# Substitutions in a minibinder against a bacterial phospholipase/carboxylesterase/thioesterase domain-containing protein

Target sequence: MNSFSFEYDIKKPSSYNQNTKVILMFHGYGSNKADLFSFSNFMDSDYLIISIQAPIKLDYNSYCWWSLQYDYNMRLTMNAEEALKTVNQLDEFISTDLCEKYNFISDQIFLVGFSQGCMISYTLSINYPKKYKKVIGLSGKIPYEILKYDEKQDYTDHIFFCSHGIYDQVIPIEIGRESDKWLSKNKISHKYLEFDSAHEINAENFEQMTHWLINN

Starting binder sequence: MSLYDYLRSERFKDDERRRVEHDGREYLVQALLNRKGRVTQFLVYDPANPRRPIMDFAFATALD

Predicted complex (target, then binder):
Amino acid sequence: MNSFSFEYDIKKPSSYNQNTKVILMFHGYGSNKADLFSFSNFMDSDYLIISIQAPIKLDYNSYCWWSLQYDYNMRLTMNAEEALKTVNQLDEFISTDLCEKYNFISDQIFLVGFSQGCMISYTLSINYPKKYKKVIGLSGKIPYEILKYDEKQDYTDHIFFCSHGIYDQVIPIEIGRESDKWLSKNKISHKYLEFDSAHEINAENFEQMTHWLINN
Amino acid sequence: MSLYDYLRSERFKDDERRRVEHDGREYLVQALLNRKGRVTQFLVYDPANPRRPIMDFAFATALD
């Protein structure tokens, strides 16, 4: 059995019970656990917040969940094998190491992912549907190559918040809109919002995200 | 100081590629900016083969 260990930042709640929301954060390609974790001081002090660092080091303070890969025509493609390996290792780490260390007694687990981390979050939720039902997906896309979606699986309790910047130059807005359409087609409950921003989370985006988090 | 930290400490006011020397190596760097002129991402290229980035540093929150 392989032992998988991820680096992470943690902010513990002021009180902890079966209603505590557990927030797991997944940063974007080339960033680190501190990026999304910087929001933690502006979120409810009763949340348990854990920001996980991606396992592949690109440079000091720069990490990714899977490496960039190009096909013969120089088009960017997903390294699907590497991505699935990372997702499986994350599920094991969350379900065993984090759960045991922090005594997860709440079933209110929220995955919060930006960019590549958004794709990680979608995959965790779809591929492990009994464990991860609530997703905040920021500036990402549906990673079809690694999803194990099966219409026979029960997704009726799943609920997603999705957002995208209108002038995003990294993941064009049309791809964000495709995520909205895919979730609708598969009858997965969600809210989809667009913001006047680039590939980023602006203040209005954060406000709407936190408002949704409070009400769900 | 890493290239990541160095680039975050520099001022970039446009998205034009520029040469950057760090730890004895030369790079081409392109900042991507939001409409407020703040950097959200750096694309780093090898000057000898600049067809695609060799490094990509992205931030959920834009740099001031």

All structures and binding outcomes here were computed, and none was measured experimentally.

## Phenylalanine 59 to arginine

Changing binder phenylalanine 59, on the fourth strand, to arginine decreased predicted affinity. The ring had only grazed target Asp35, Phe114 and His199, and the mutant could not be placed reliably on the target. A nearby aspartate was apparently not enough to make a positive charge welcome.

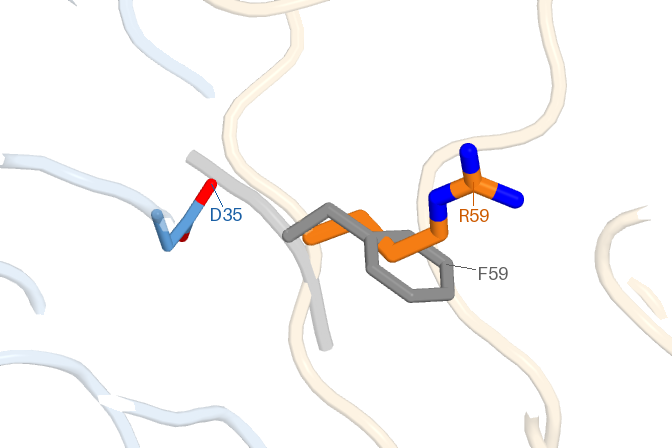
Phenylalanine 59 (gray) to arginine (orange), overlaid on the parent's pose, with target Asp35 (blue). Throughout, dashed lines are the polar contacts of just the one model drawn; the text goes by what most predictions agree on, which may be fewer bonds.

## Leucine 3 to asparagine

With leucine 3 in the first helix changed to asparagine, the binder was predicted to bind more weakly. Leucine had made only marginal contact with target Asp59. The mutant's binding position was uncertain, so the contacts offered no explanation.

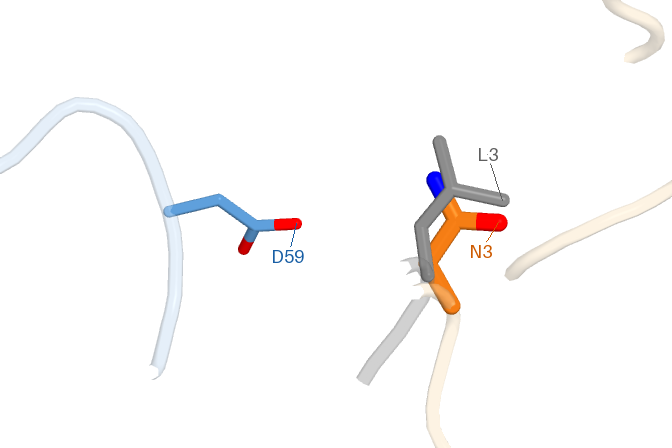
Leucine 3 to asparagine, overlaid on the parent's pose, with target Asp59.

## Phenylalanine 59 to leucine

The substitution of binder phenylalanine 59 to leucine was predicted to destabilize the complex. No dependable arrangement emerged. Since hydrophobic leucine and charged arginine both fell short, the ring's size or shape may have mattered more than its light contacts suggested.

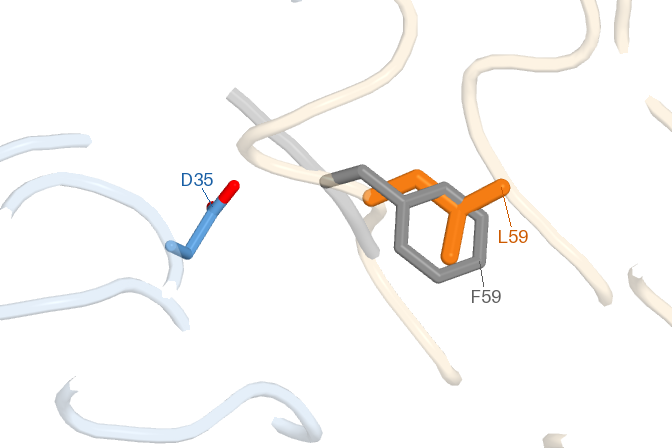
Phenylalanine 59 to leucine, overlaid on the parent's pose, with target Asp35.

## Arginine 35 to serine

Changing arginine 35 to serine, in a binder loop, weakened the modelled interaction. Arginine had rested against target Tyr167, hydrogen-bonded to it through the backbone, and formed a salt bridge with target Asp196. Small, polar serine probably offered the tyrosine less surface, although the mutant's contacts could not be established.

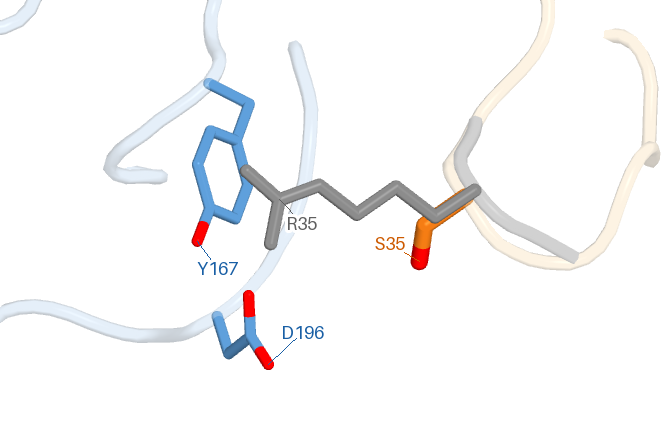
Arginine 35 to serine, with target Tyr167 and Asp196.

## Phenylalanine 57 to leucine

Predicted affinity was lower when phenylalanine 57, on the binder's fourth strand, became leucine. The ring had lain against target Ser62, whereas the mutant found no convincing placement. A smaller, branched side chain may have been a poor replacement for that flat surface.

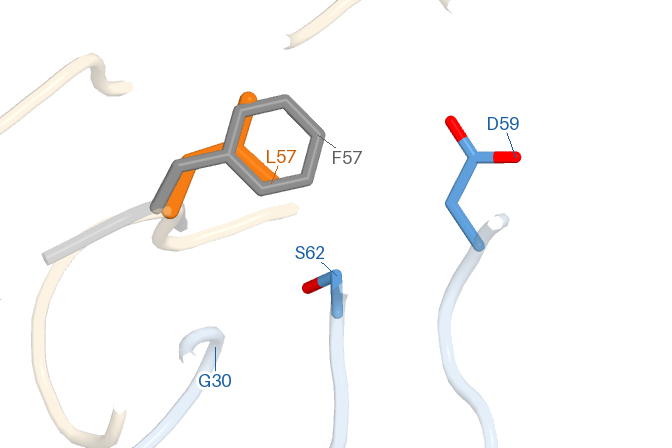
Phenylalanine 57 to leucine, overlaid on the parent's pose, with target Gly30, Asp59 and Ser62.

## Arginine 35 to histidine

The arginine 35 to histidine mutant was predicted to bind more weakly. Its modelled complex was too uncertain to show what became of the contacts with target Tyr167 and Asp196; the ring may have fitted this loop poorly. The starting design remained the parent sequence, on which the next mutant was built.

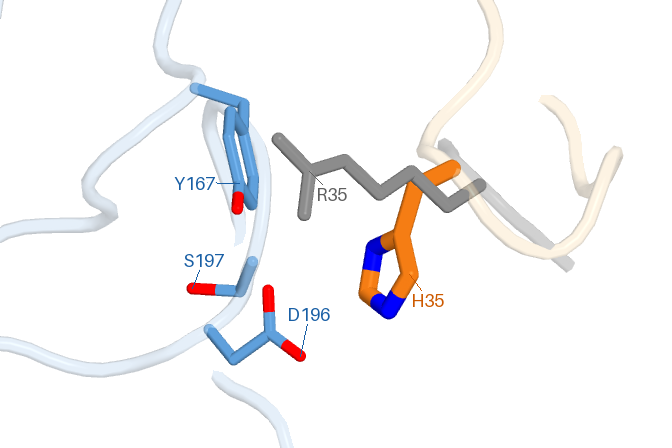
Arginine 35 to histidine, with target Tyr167, Asp196 and Ser197.

## Leucine 3 to lysine

Changing binder leucine 3 to lysine decreased predicted affinity. Lysine could in principle pair with target Asp59, which leucine had brushed, but no reliable complex supported such a salt bridge. Leucine stayed.

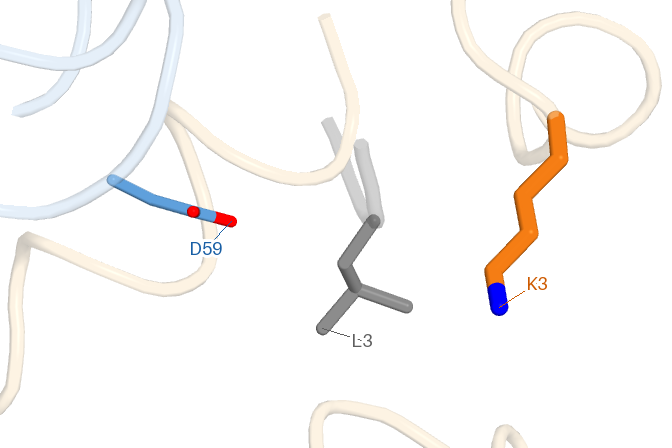
Leucine 3 to lysine, overlaid on the parent's pose, with target Asp59.

## Aspartate 56 to methionine

With aspartate 56 on the fourth strand changed to methionine, the binder was predicted to bind more tightly. Aspartate had leaned on target Tyr29; methionine kept that contact and also reached target Leu68. A flexible, nonpolar side chain plausibly suited these neighbours better than a charge.

Elsewhere, binder Ser2 gained a hydrogen bond to the target's Tyr60 backbone, the binder's Leu3 backbone bonded to target Asp59, and binder Tyr4 met target Ser62. Binder Thr61 lost contact with target Phe39. This mutant became the parent sequence.

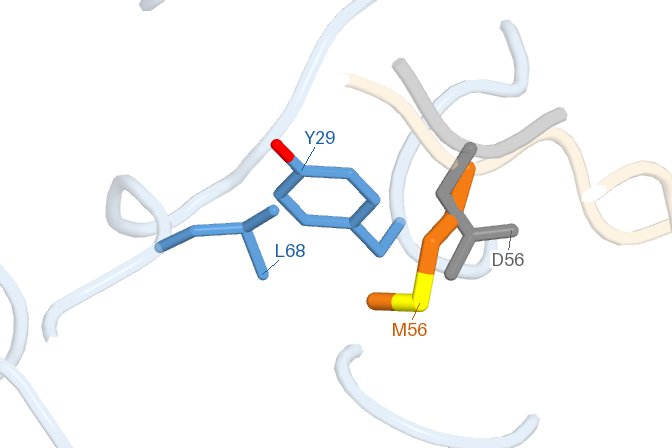
Aspartate 56 to methionine, with target Tyr29 and Leu68.

## Leucine 32 to alanine

The modelled interaction got weaker when leucine 32, on the binder's second strand, became alanine. Leucine had lightly touched target Gln169 and Val170, while alanine made no consistent contact. The newly gained contacts of binder Ser2, Leu3 and Tyr4 also vanished, suggesting that leucine helped position the binder. It was retained.

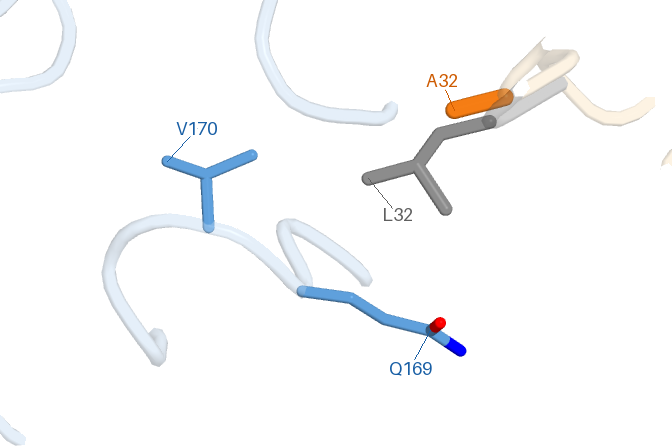
Leucine 32 to alanine, with target Gln169 and Val170.

## Arginine 35 to proline

Changing binder arginine 35 to proline increased predicted affinity. Proline still sat against target Tyr167, but the backbone hydrogen bond and the salt bridge to target Asp196 were gone. Binder Tyr4 and Gln41 also lost contact with target Ser62 and Val170, respectively.

These losses did not explain the gain. Proline restricts the backbone and may have held the loop in a useful shape, as serine and histidine could not. It was carried forward.

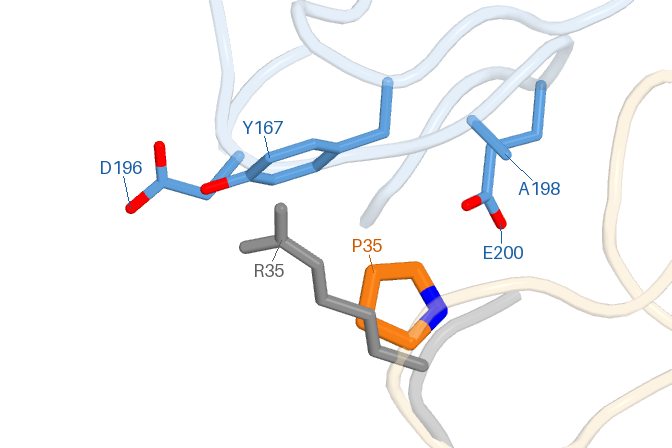
Arginine 35 to proline, with target Tyr167, Asp196, Ala198 and Glu200.

## Alanine 58 to glutamate

The substitution of alanine 58 to glutamate, on the binder's fourth strand, was predicted to stabilize the complex greatly. Alanine had only skimmed target Tyr29, Ser31 and Asp35. Glutamate lay along Tyr29, hydrogen-bonded to that residue's backbone through both its own backbone and its side chain, and bonded to target Ser115 and His199.

Its carboxylate appeared to reach a cluster of hydrogen-bond donors that alanine's methyl group could not use. Glu58 joined the parent sequence.

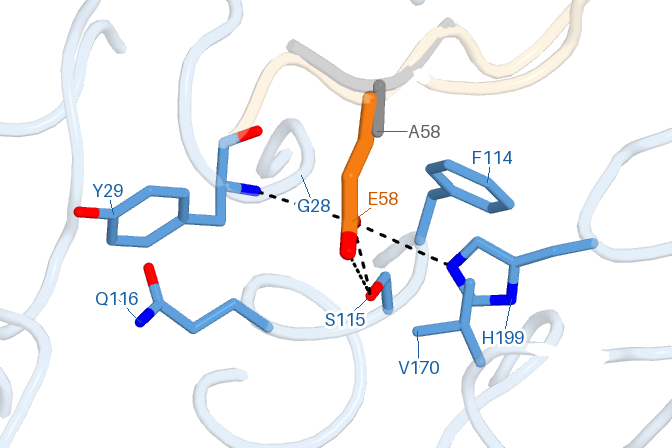
Alanine 58 to glutamate, with target residues including Tyr29, Ser115 and His199.

## Leucine 3 to serine

Predicted affinity was about the same after binder leucine 3 became serine. A hydrogen bond replaced leucine's glancing contact with target Asp59, and binder Leu32, Met55 and Glu58 gained packing against target Gln169, Leu58 and His199, respectively. However, binder Ser2 lost its bond to target Tyr60, and binder Tyr4 and Asp5 lost contacts with target Asn61. These changes may have cancelled out, and serine was not kept.

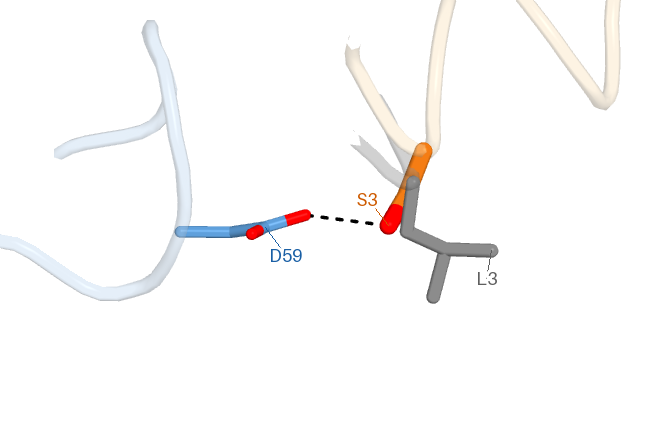
Leucine 3 to serine, with target Asp59.

## Tyrosine 4 to histidine

Changing tyrosine 4 to histidine, in the binder's first helix, left the modelled interaction essentially unchanged in strength. Histidine preserved the packing against target Asn61 and added target Ser62. Either ring seemed adequate here, and the parent sequence kept tyrosine.

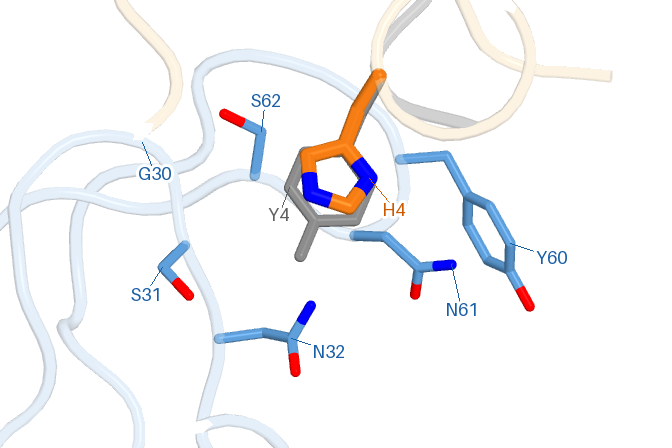
Tyrosine 4 to histidine, with target residues including Asn61 and Ser62.

## Asparagine 34 to arginine

The asparagine 34 to arginine mutant was predicted to bind far more weakly. This binder loop asparagine had both touched and hydrogen-bonded to target Glu200. Despite arginine's complementary charge, the mutant had no trustworthy placement, perhaps because the longer side chain did not fit. Asparagine stayed.

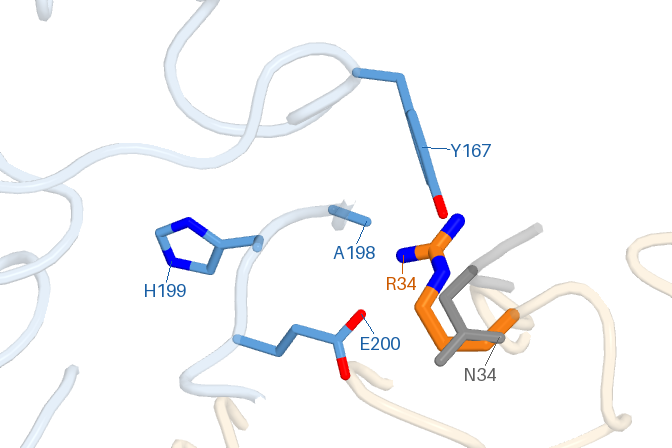
Asparagine 34 to arginine, with target Tyr167, Ala198, His199 and Glu200.

## Glutamate 58 to aspartate

Predicted affinity decreased sharply when binder glutamate 58 became aspartate. Aspartate kept the hydrogen bonds to target Ser115 and His199 and the backbone pairing with target Tyr29, and it settled against target Gly28 and His199. It lost the packing against Tyr29 and the side-chain bond to that residue's backbone. With the same charge but one less methylene group, it probably could not reach all these partners together. Glutamate was retained.

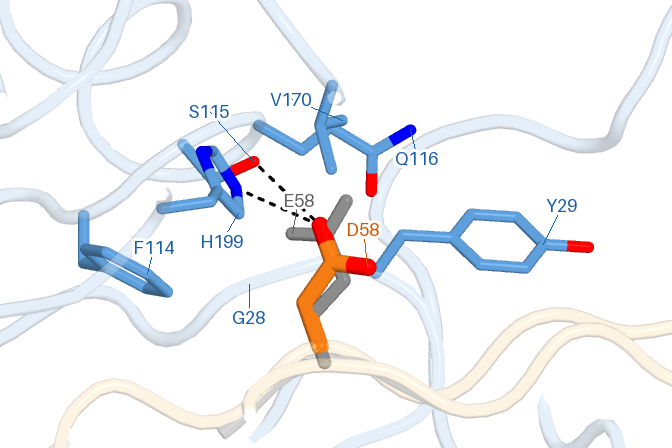
Glutamate 58 to aspartate, with target residues including Gly28, Tyr29, Ser115 and His199.

## Tyrosine 4 to arginine

Changing binder tyrosine 4 to arginine strengthened the modelled interaction. Where tyrosine had rested on target Asn61, arginine hydrogen-bonded to the target's Gly30 backbone and both touched and bonded to target Ser31. Its length and hydrogen-bond donors likely gave it access to partners that neither ring engaged. Binder Ala60 lost its packing against target Ile201 but kept their backbone bond. Arginine was kept.

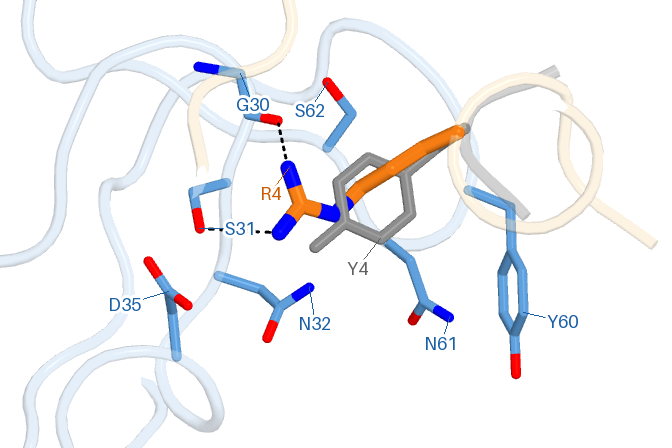
Tyrosine 4 to arginine, with target residues including Gly30, Ser31 and Asn61.

## The resulting design

The best design combined tyrosine 4 to arginine, arginine 35 to proline, aspartate 56 to methionine and alanine 58 to glutamate. Its predicted affinity was far higher than the starting design's, and its interface was modelled with confidence.

Final binder sequence: MSLRDYLRSERFKDDERRRVEHDGREYLVQALLNPKGRVTQFLVYDPANPRRPIMMFEFATALD

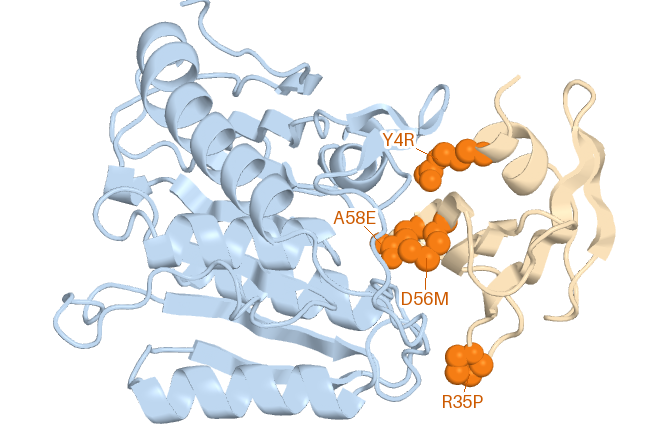
The final complex, with the target in pale blue, the binder in pale orange and the substituted side chains as orange spheres.

## What this target wants from a binder

Above all, the predictions favored glutamate at binder position 58, long enough to engage target Tyr29, Ser115 and His199 together. On the same strand, they favored nonpolar methionine at 56 against target Tyr29 and aromatic rings at 57 and 59. Just beyond, the backbone of binder Ala60 bonded to target Asp35 and Ile201.

Elsewhere on the binder, they favored arginine at 4 for target Gly30 and Ser31, compact asparagine at 34 for target Glu200, proline at 35 against target Tyr167, and leucine's bulk at 32.

The predictions argued most strongly against aspartate at 58 and arginine at 34. They also disfavored leucine at 57, leucine or arginine at 59, alanine at 32, serine or histidine at 35, and asparagine or lysine at 3. Placing a positive charge near a target carboxylate did not help at 3, 34 or 59, so reach and shape appeared to be better guides than charge alone.